The target is a bacterial DUF1801 domain-containing protein: MVSVDEYLAGTSAPNREALERIRRVIKQSLPDAIEQMSYGIPGFKYQGKYLCGYAAFKNHLSFFPASNAIAELHDELAGYKLSKGTIQFTLDNQIPEPLLVKLLAVRRSEIESKK

The starting antibody Fv (chains numbered sequentially and prefixed H: or L:, with target residues left unprefixed): VH: QVQLPESGPRLVKPSETLSLTCSVSGESIDTFGLIWTWIRQHPGKGLEWIGNILGTGIKHYSPSLKTRLTISIDTSKNQFYLRLNSATAADTAVYYCARMRFDDDDDDDDDNPRVVWGQGTTVTVSS VL: DIVMTQSPLSLPVTPGEPASISCRSSQSVLGSDGINRLDWYLQKPGQSPQLLIYLASNRASGVPDRFSGSGSGTYFTLKISRVEAEDVGVYYCMQHYDTPFTFGQGTKVEIK

Predicted complex (target, then binder):
């Protein structure tokens, strides 16, 4: 199984830079989250539960927050192609840090409110 | 309800290509976290994982089949496919498609089952 | 490849009695998050397989509480506290820790 560092080293420099930015925002926002690979995609768990994932593809990148985070922030995500659990973005239209922080906060609050 | 009927020819001649379609209804094939899977079962034998594809196009193949195997997805048709080249009698089996999710924070329930199986289709490779 | 080995391969049972099936993996299927990537399936005669137990110990929806799973790392057990006639079929363990995903050989449970 490839590590997160190995995955990122295998991505193109522009895509790697964009994904590393997302990785840093997550680490800064939730320092206790545990980084791991899941079925080919790098991501994080928080308190034993899925927090988020991120990846690069041939023609786009994606951020994979929980589906409830996308639903709650739907109006702020109008500029992105959405599917259940996925925000597609490009290097020219990246997800700004404040919006990433909001997406993480919604999922964090969901995790913390469960028994 | 999610349903996964398999379709394709039931009889394949040796050296030809075995081709199957899994048609997905009841959810979008590009939903994150779902793993679109092919599994087969030889007559009187156990289950064998063939491979899988995610809505993103990420795929994994059984090493024993990978040189002959293509799994692909068409999100616009909500279908995924199995193509196994150079078929032999050893490829005779019941073929299942399955949708799997392996996450650890959603329980299995009737509204969001962790695994859904197709009914299976028997493919015979014979001259 | 992670090899999954089930024991026994054939298990004749009397209704009302307990049954136990073991599954051993050639490598640990326990993730760094403390979660075992080990599921149990039942294939009743003439049917597609169905999920019984996920992540070692969680019963799937609709599965009676007479079924339980336990174990960690490389050794896992499925138990049926009181076998019923409807429990006949072939039981498989499956790991999804690493590709290729692999099944055990199956344990055929049948009425004596």
């Amino acid at each position: 199984m490839v590590s997160v560092d190995e995955y990122l080293a295998g991505t193109s420099a522009p895509n790697r830079e964009a994904l590393e930015r997302i990785r840093r925002v997550i680490k800064q926002s939730l320092p206790d989250a545990i980084e791991q690979m899941s079925y080919g995609i790098p991501g994080f768990k928080y308190q034993g539960k899925y927090l988020c994932g991120y990846a690069a593809f041939k023609n786009h990148l994606s951020f994979f927050p929980a589906s409830n985070a996308i639903a709650e922030l739907h109006d702020e995500l109008a500029g992105y192609k959405l599917s259940k659990g996925t925000i597609q973005f490009t290097l020219d239209n990246q997800i700004p840090e404040p919006l990433l922080v909001k997406l993480l906060a919604v999922r964090r609050s969901e995790i913390e409110s469960k028994k | 309800q999610v349903q996964l009927p398999e379709s394709g020819p039931r009889l394949v001649k040796p050296s030809e290509t075995l081709s199957l379609t899994c048609s997905v209804s009841g959810e979008s094939i590009d939903t994150f976290g779902l793993i679109w899977t092919w599994i087969r079962q030889h007559p009187g034998k156990g289950l064998e994982w063939i491979g899988n594809i995610l809505g993103t196009g990420i795929k994994h193949y059984s090493p024993s089949l990978k040189t002959r195997l293509t799994i692909s997805i068409d999100t616009s048709k909500n279908q995924f496919y199995l193509r196994l080249n150079s078929a032999t009698a050893a490829d005779t089996a019941v073929y299942y498609c399955a949708r799997m999710r392996f996450d650890d924070d959603d329980d299995d329930d009737d509204d969001n089952p962790r695994v859904v199986w197709g009914q299976g289709t028997t493919v015979t490779v014979s001259s | 490849d992670i090899v999954m080995t089930q024991s026994p391969l054939s298990l004749p049972v009397t209704p009302g009695e307990p049954a136990s099936i073991s599954c051993r993996s050639s490598q640990s299927v326990l993730g760094s998050d403390g979660i075992n990537r080990l599921d149990w399936y039942l294939q009743k005669p003439g049917q597609s397989p169905q999920l019984l137990i996920y992540l070692a110990s969680n019963r799937a929806s609709g599965v009676p509480d007479r079924f339980s799973g336990s174990g960690s790392g490389t050794y896992f057990t499925l138990k049926i506290s009181r076998v019923e006639a409807e429990d006949v079929g072939v039981y498989y363990c499956m790991q999804h820790y690493d590709t290729p995903f692999t099944f055990g050989q199956g344990t055929k449970v049948e009425i004596k």

All structures and effects below come from a structural model, so they are plausible predictions that no experiment has verified.

Round 1 tries H:F32L+H:D104T, and predicted affinity decreases sharply. In the starting design, H:F32 in CDR-H1 nestles among I41, Y50, F64 and G85, and its backbone hydrogen bonds to that of K84. H:D104 in CDR-H3 forms a salt bridge with K45. Leucine may fill the largely aromatic patch less well, and threonine has no charge to offer the lysine. The model cannot place this variant reliably, however, and either substitution could be responsible.

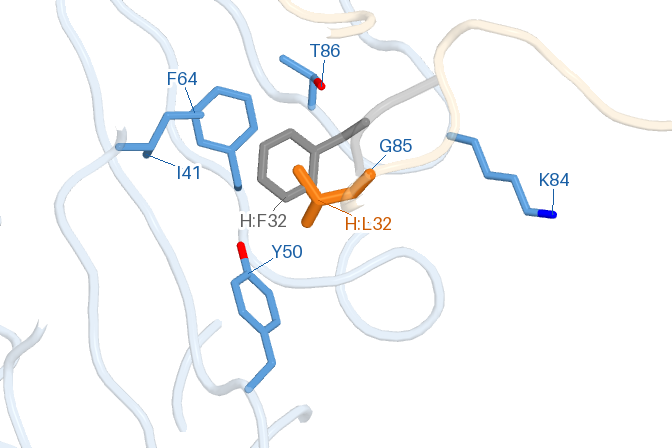
H:F32L near I41, Y50, F64 and K84, with the old side chain in gray, the new one in orange and target residues in blue. Here and below, any dashes link polar atoms that lie close in one sampled model; only those that persist from model to model count as bonds in the text.

In round 2, H:D105K+L:S32N is predicted to be strongly deleterious. H:D105 in CDR-H3 lies against K49, hydrogen bonds to the Y50 backbone and pairs with R107, while L:S32 in CDR-L1 only grazes Q36. No dependable complex emerges afterward. Putting a positive charge among basic target residues is the likelier problem, though it is not tested alone.

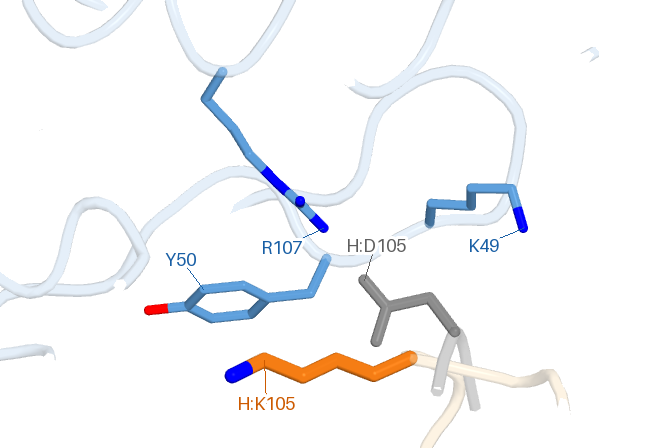
H:D105K with target residues K49, Y50 and R107.

Round 3 makes the single substitution L:G31L, and computed binding goes up substantially. The CDR-L1 glycine has no stable contact, whereas leucine reaches M1 and Q36. Its neighbors gain too: L:S32 now hydrogen bonds to Q36, and L:D33 adds both backbone and side-chain hydrogen bonding with that residue. The leucine probably supplies nonpolar surface while settling a flexible loop against the target strand. This becomes the best design so far.

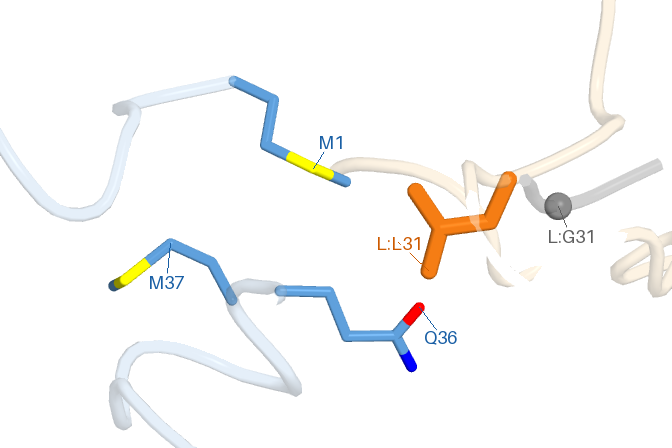
L:G31L with target residues M1, Q36 and M37.

Round 4 adds L:D33S+L:Y97F to that design, with a strongly negative predicted effect. Serine at L:33 loses the K45 salt bridge and the hydrogen bonds to Q36. Nearby, L:S32 lets go of Q36 and L:L31 leaves M1, although L:R37 gains contact with Y39. In CDR-L3, position L:97 touches M1 with or without its hydroxyl. That points to the lost aspartate, which seems to anchor CDR-L1, as the main cause.

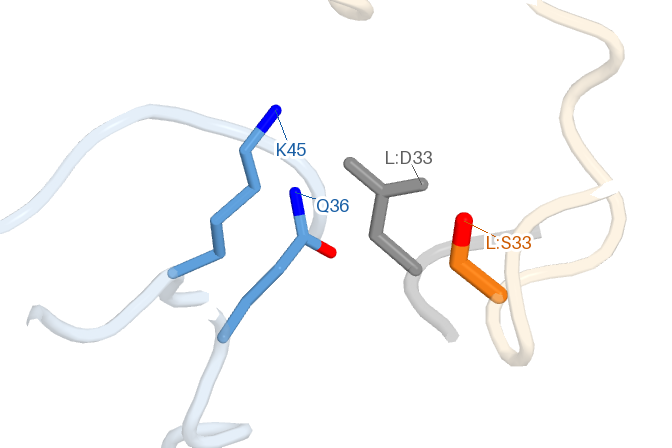
L:D33S with target residues Q36 and K45.

With H:F32V+H:H60Y in round 5, the antibody is much less likely to bind, by the model. H:H60 in CDR-H2 only skims Y39 and G40 beforehand, and the variant's placement is too uncertain to read new contacts. A short, branched valine probably cannot span the patch from I41 to F64 as phenylalanine does, but the tyrosine may also contribute.

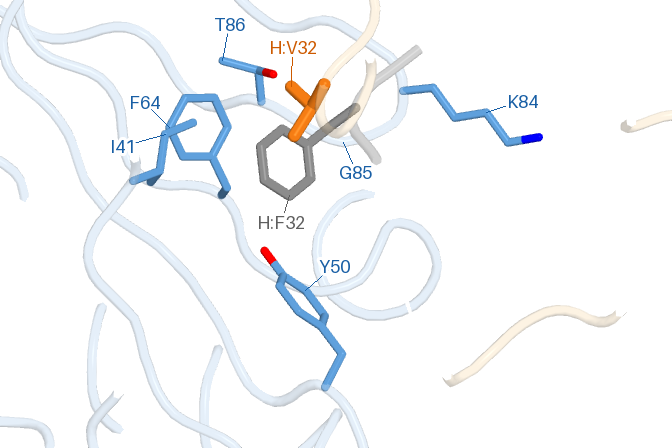
H:F32V with target residues I41, Y50, F64 and G85.

Round 6 tests H:F32A+L:H96D, and computed binding drops steeply. Again there is no trustworthy bound structure. Alanine removes the ring from the hydrophobic patch, while aspartate replaces a CDR-L3 histidine that hydrogen bonds to Y39. Separate parts of the interface change at once, so their costs cannot be told apart.

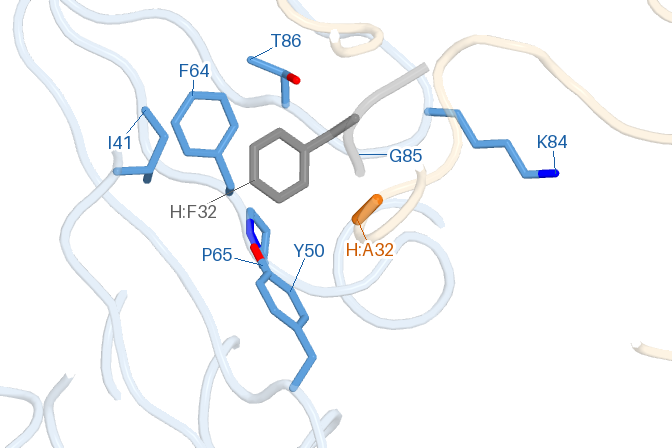
H:F32A with target residues I41, Y50, F64 and G85.

H:D106E, in round 7, is predicted to be neutral. This CDR-H3 aspartate forms a salt bridge with K114, and the longer glutamate keeps the charge but finds no lasting partner. The bridge therefore seems to add little, as is common for exposed ion pairs. The substitution is not kept.

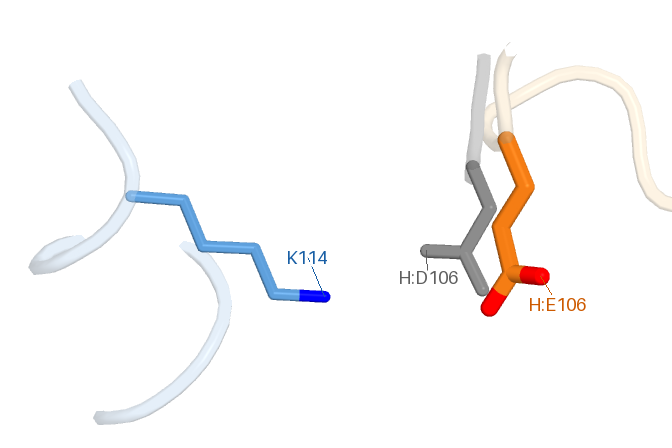
H:D106E with target residue K114.

Round 8 combines H:F102N+H:D105Y, and predicted affinity decreases greatly. H:F102 in CDR-H3 rests against S38 and Y39; asparagine stays on Y39 and hydrogen bonds to S38. Tyrosine at H:105 exchanges contact with K49 and salt bridges to R107 and K114 for contact with Y50. H:D104 also reaches Y50, while L:D33 loses its backbone hydrogen bond to Q36. The new contacts apparently cannot make up for the lost ring, the lost charge, or both.

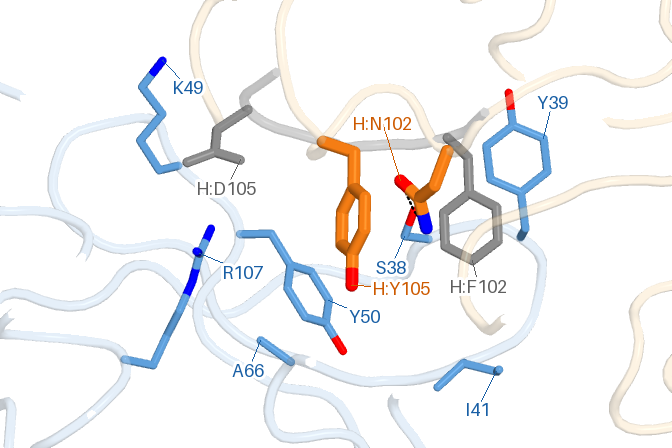
H:F102N+H:D105Y with target residues S38, Y39, K49, Y50 and R107.

In round 9, L:I35Q leaves computed binding about the same. The CDR-L1 isoleucine just brushes K45 and G48, and glutamine makes no persistent contact, which suggests a peripheral position. The salt bridge from H:D105 to R107 also disappears without evident cost. The best design so far still carries only L:G31L.

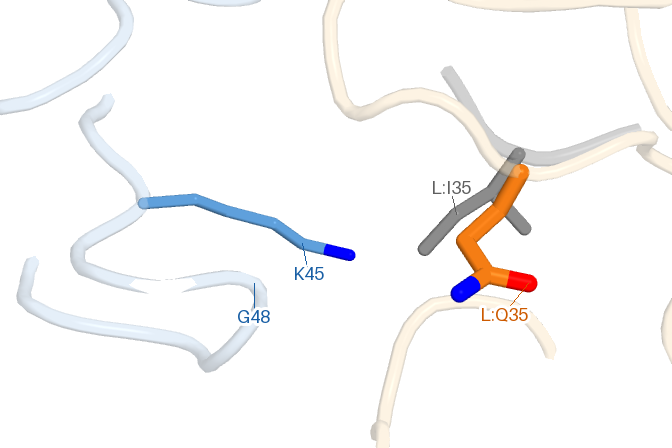
L:I35Q with target residues K45 and G48.

Round 10 tries H:F32L+H:D103F, and the predicted effect is strongly negative. Leucine at H:32 retains only Y50, losing I41, F64, G85 and the backbone bond to K84. The new CDR-H3 phenylalanine lies against S38, Y39 and Y50, where aspartate made only glancing contacts. H:D105 shifts from R107 to K45 and H:D106 pairs with K49, while H:T31 leaves K84 and H:T56 leaves F57. Every variant lacking H:F32 has fared much worse, suggesting that this ring is an anchor, although each carried a second substitution.

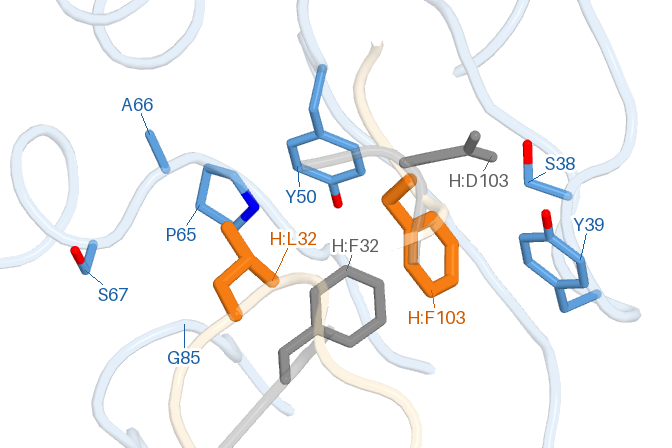
H:F32L+H:D103F with target residues S38, Y39, Y50 and G85.

Round 11 takes H:H60Y alone, and predicted affinity decreases. Tyrosine hydrogen bonds to the backbone of Y39 and G40, which histidine hardly reaches, so the contacts do not explain the result. The decline is smaller than in round 5, implying that H:F32V added damage of its own there.

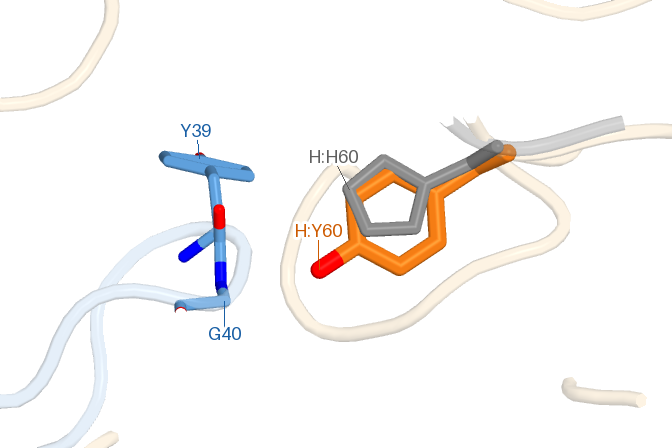
H:H60Y with target residues Y39 and G40.

The round 12 pair, H:T31S+L:R37K, is predicted to be deleterious. Without its methyl group, position H:31 in CDR-H1 keeps only a faint contact with K84. Lysine at L:37 in CDR-L1 leaves a positive charge near K45, just as arginine does. Meanwhile L:L31 loses M1 and Q36, and L:S32 loses its hydrogen bond to Q36. Loosening in either loop could account for the decline.

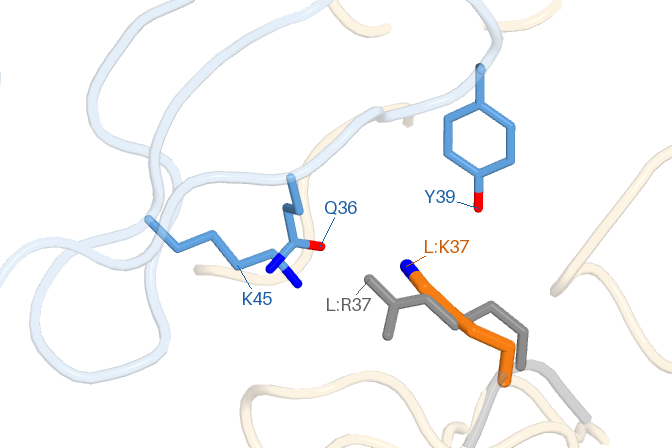
L:R37K with target residues Q36, Y39 and K45.

Round 13 introduces H:G55V+H:T56E, and predicted affinity increases. Both sit in CDR-H2. Glutamate preserves threonine's contact with F57 and F64 and adds hydrogen bonds to the target's H60 and S62. Its methylene groups can plausibly lie along the rings while the carboxylate reaches polar partners. Position H:55 has no consistent contact before or after, but valine could stiffen the loop, so the credit cannot be assigned. Both substitutions join L:G31L in the best design so far.

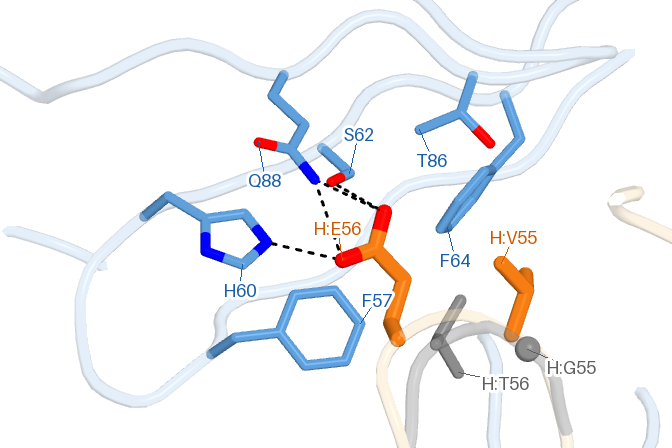
H:G55V+H:T56E with target residues F57, H60, S62 and F64.

For H:I35M+L:R37K in round 14, the predicted effect is neutral. Methionine in CDR-H1 touches Y39 as isoleucine does. The lysine gains a hydrogen bond to Y39 but remains near K45. L:L31 and L:S32 lose the same contacts as in round 12, which implicates the shared L:R37K, though here the loss is either inexpensive or offset. Neither substitution is carried forward.

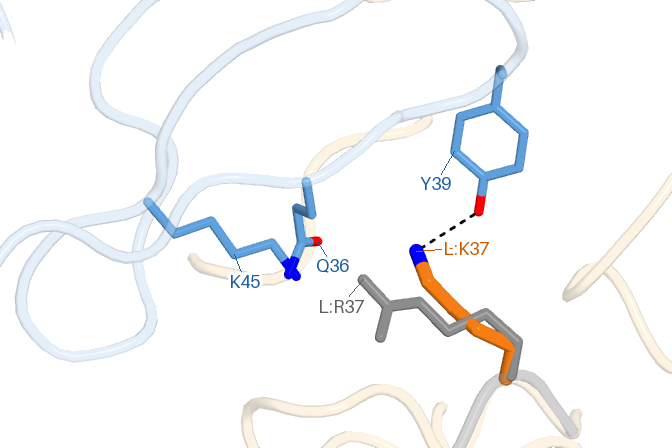
L:R37K shown alongside the target's Q36, Y39 and K45.

Round 15 tests H:E56D+L:I35A, and computed binding goes down. The shorter aspartate still meets F57, F64 and S62 but loses the hydrogen bond to the target's H60. Alanine at L:35 gives up marginal contact with K45 and G48. Since glutamine lost that contact harmlessly in round 9, the change at H:56 is the likelier cause.

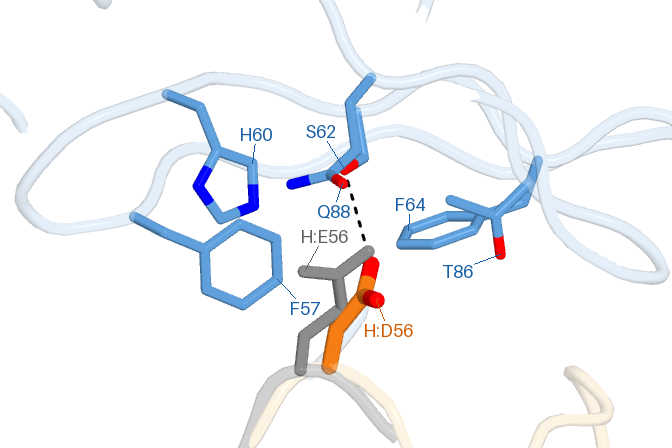
H:E56D with target residues F57, H60, S62 and F64.

In round 16, H:I58A+L:S32D makes the design far less likely to bind, by the model. H:I58 in CDR-H2 covers I41 and F57, and alanine reaches neither. Aspartate at L:32 fails to keep serine's hydrogen bond to Q36. H:E56 also loses its bonds to the target's H60 and S62, and L:D98 its bond to the M1 backbone. Lost hydrophobic contact and a disturbed light chain may both matter.

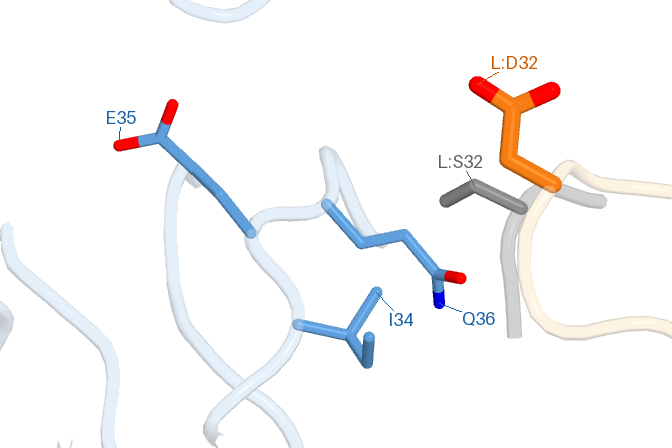
L:S32D with target residues I34, E35 and Q36.

Round 17 tries H:E56P+H:M100L, which is predicted to be beneficial. Proline gives up all of glutamate's stable contacts, and H:100 in CDR-H3 has none with either side chain. Instead, H:V55 now settles against F57 and H:F102 reaches Y50, while the salt bridges from H:D105 to R107 and H:D106 to K114 disappear. The gain may be indirect, with reshaped loops presenting their hydrophobic residues better, and neither substitution is tested alone. Both are kept.

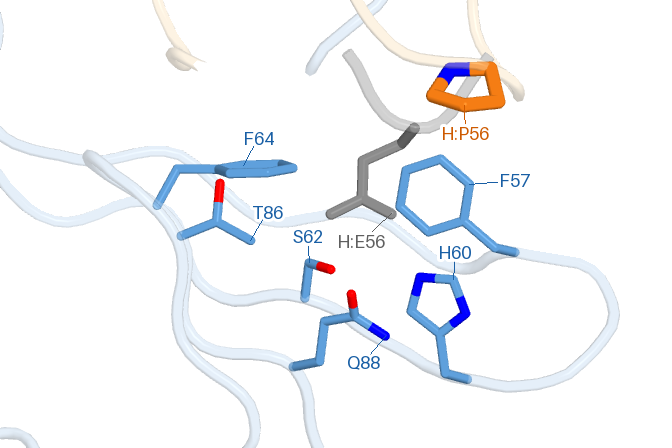
H:E56P with target residues F57, H60, S62 and F64.

The best design overall is L:G31L+H:G55V+H:T56P+H:M100L relative to the start, and its predicted affinity is much higher: VH: QVQLPESGPRLVKPSETLSLTCSVSGESIDTFGLIWTWIRQHPGKGLEWIGNILVPGIKHYSPSLKTRLTISIDTSKNQFYLRLNSATAADTAVYYCARLRFDDDDDDDDDNPRVVWGQGTTVTVSS VL: DIVMTQSPLSLPVTPGEPASISCRSSQSVLLSDGINRLDWYLQKPGQSPQLLIYLASNRASGVPDRFSGSGSGTYFTLKISRVEAEDVGVYYCMQHYDTPFTFGQGTKVEIK

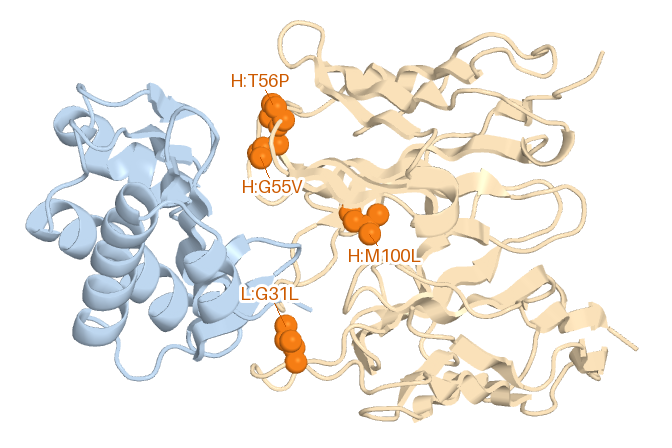
The final complex, with the target in pale blue, the binder in pale orange and side chains that differ from the start as orange spheres.

For this target, the predictions favor hydrophobic coverage of I41, Y50, F57 and F64, with an aromatic ring at H:32, a bulky aliphatic side chain at H:58 and valine at H:55. They also favor surrounding Y39 with H:F102, L:F101 and a nonpolar residue at H:35, plus a hydrogen bond from L:H96. The clearest single gain is leucine at L:31 against M1 and Q36, supported by serine at L:32 and an aspartate at L:33 that engages both Q36 and K45. Acidic residues in CDR-H3, especially H:D105, appear to suit the basic surface around K49, although the individual bridges to R107 and K114 look dispensable. At H:56, the model prefers glutamate paired with H:V55, and better still proline once H:L100 is added.

The predictions disfavor variants that shrink H:F32 or H:I58, remove the charge of L:D33, or neutralize or reverse H:D105, with the caveat that all of these come from paired substitutions. They also disfavor tyrosine at H:60, where extra hydrogen bonds come with lower computed binding.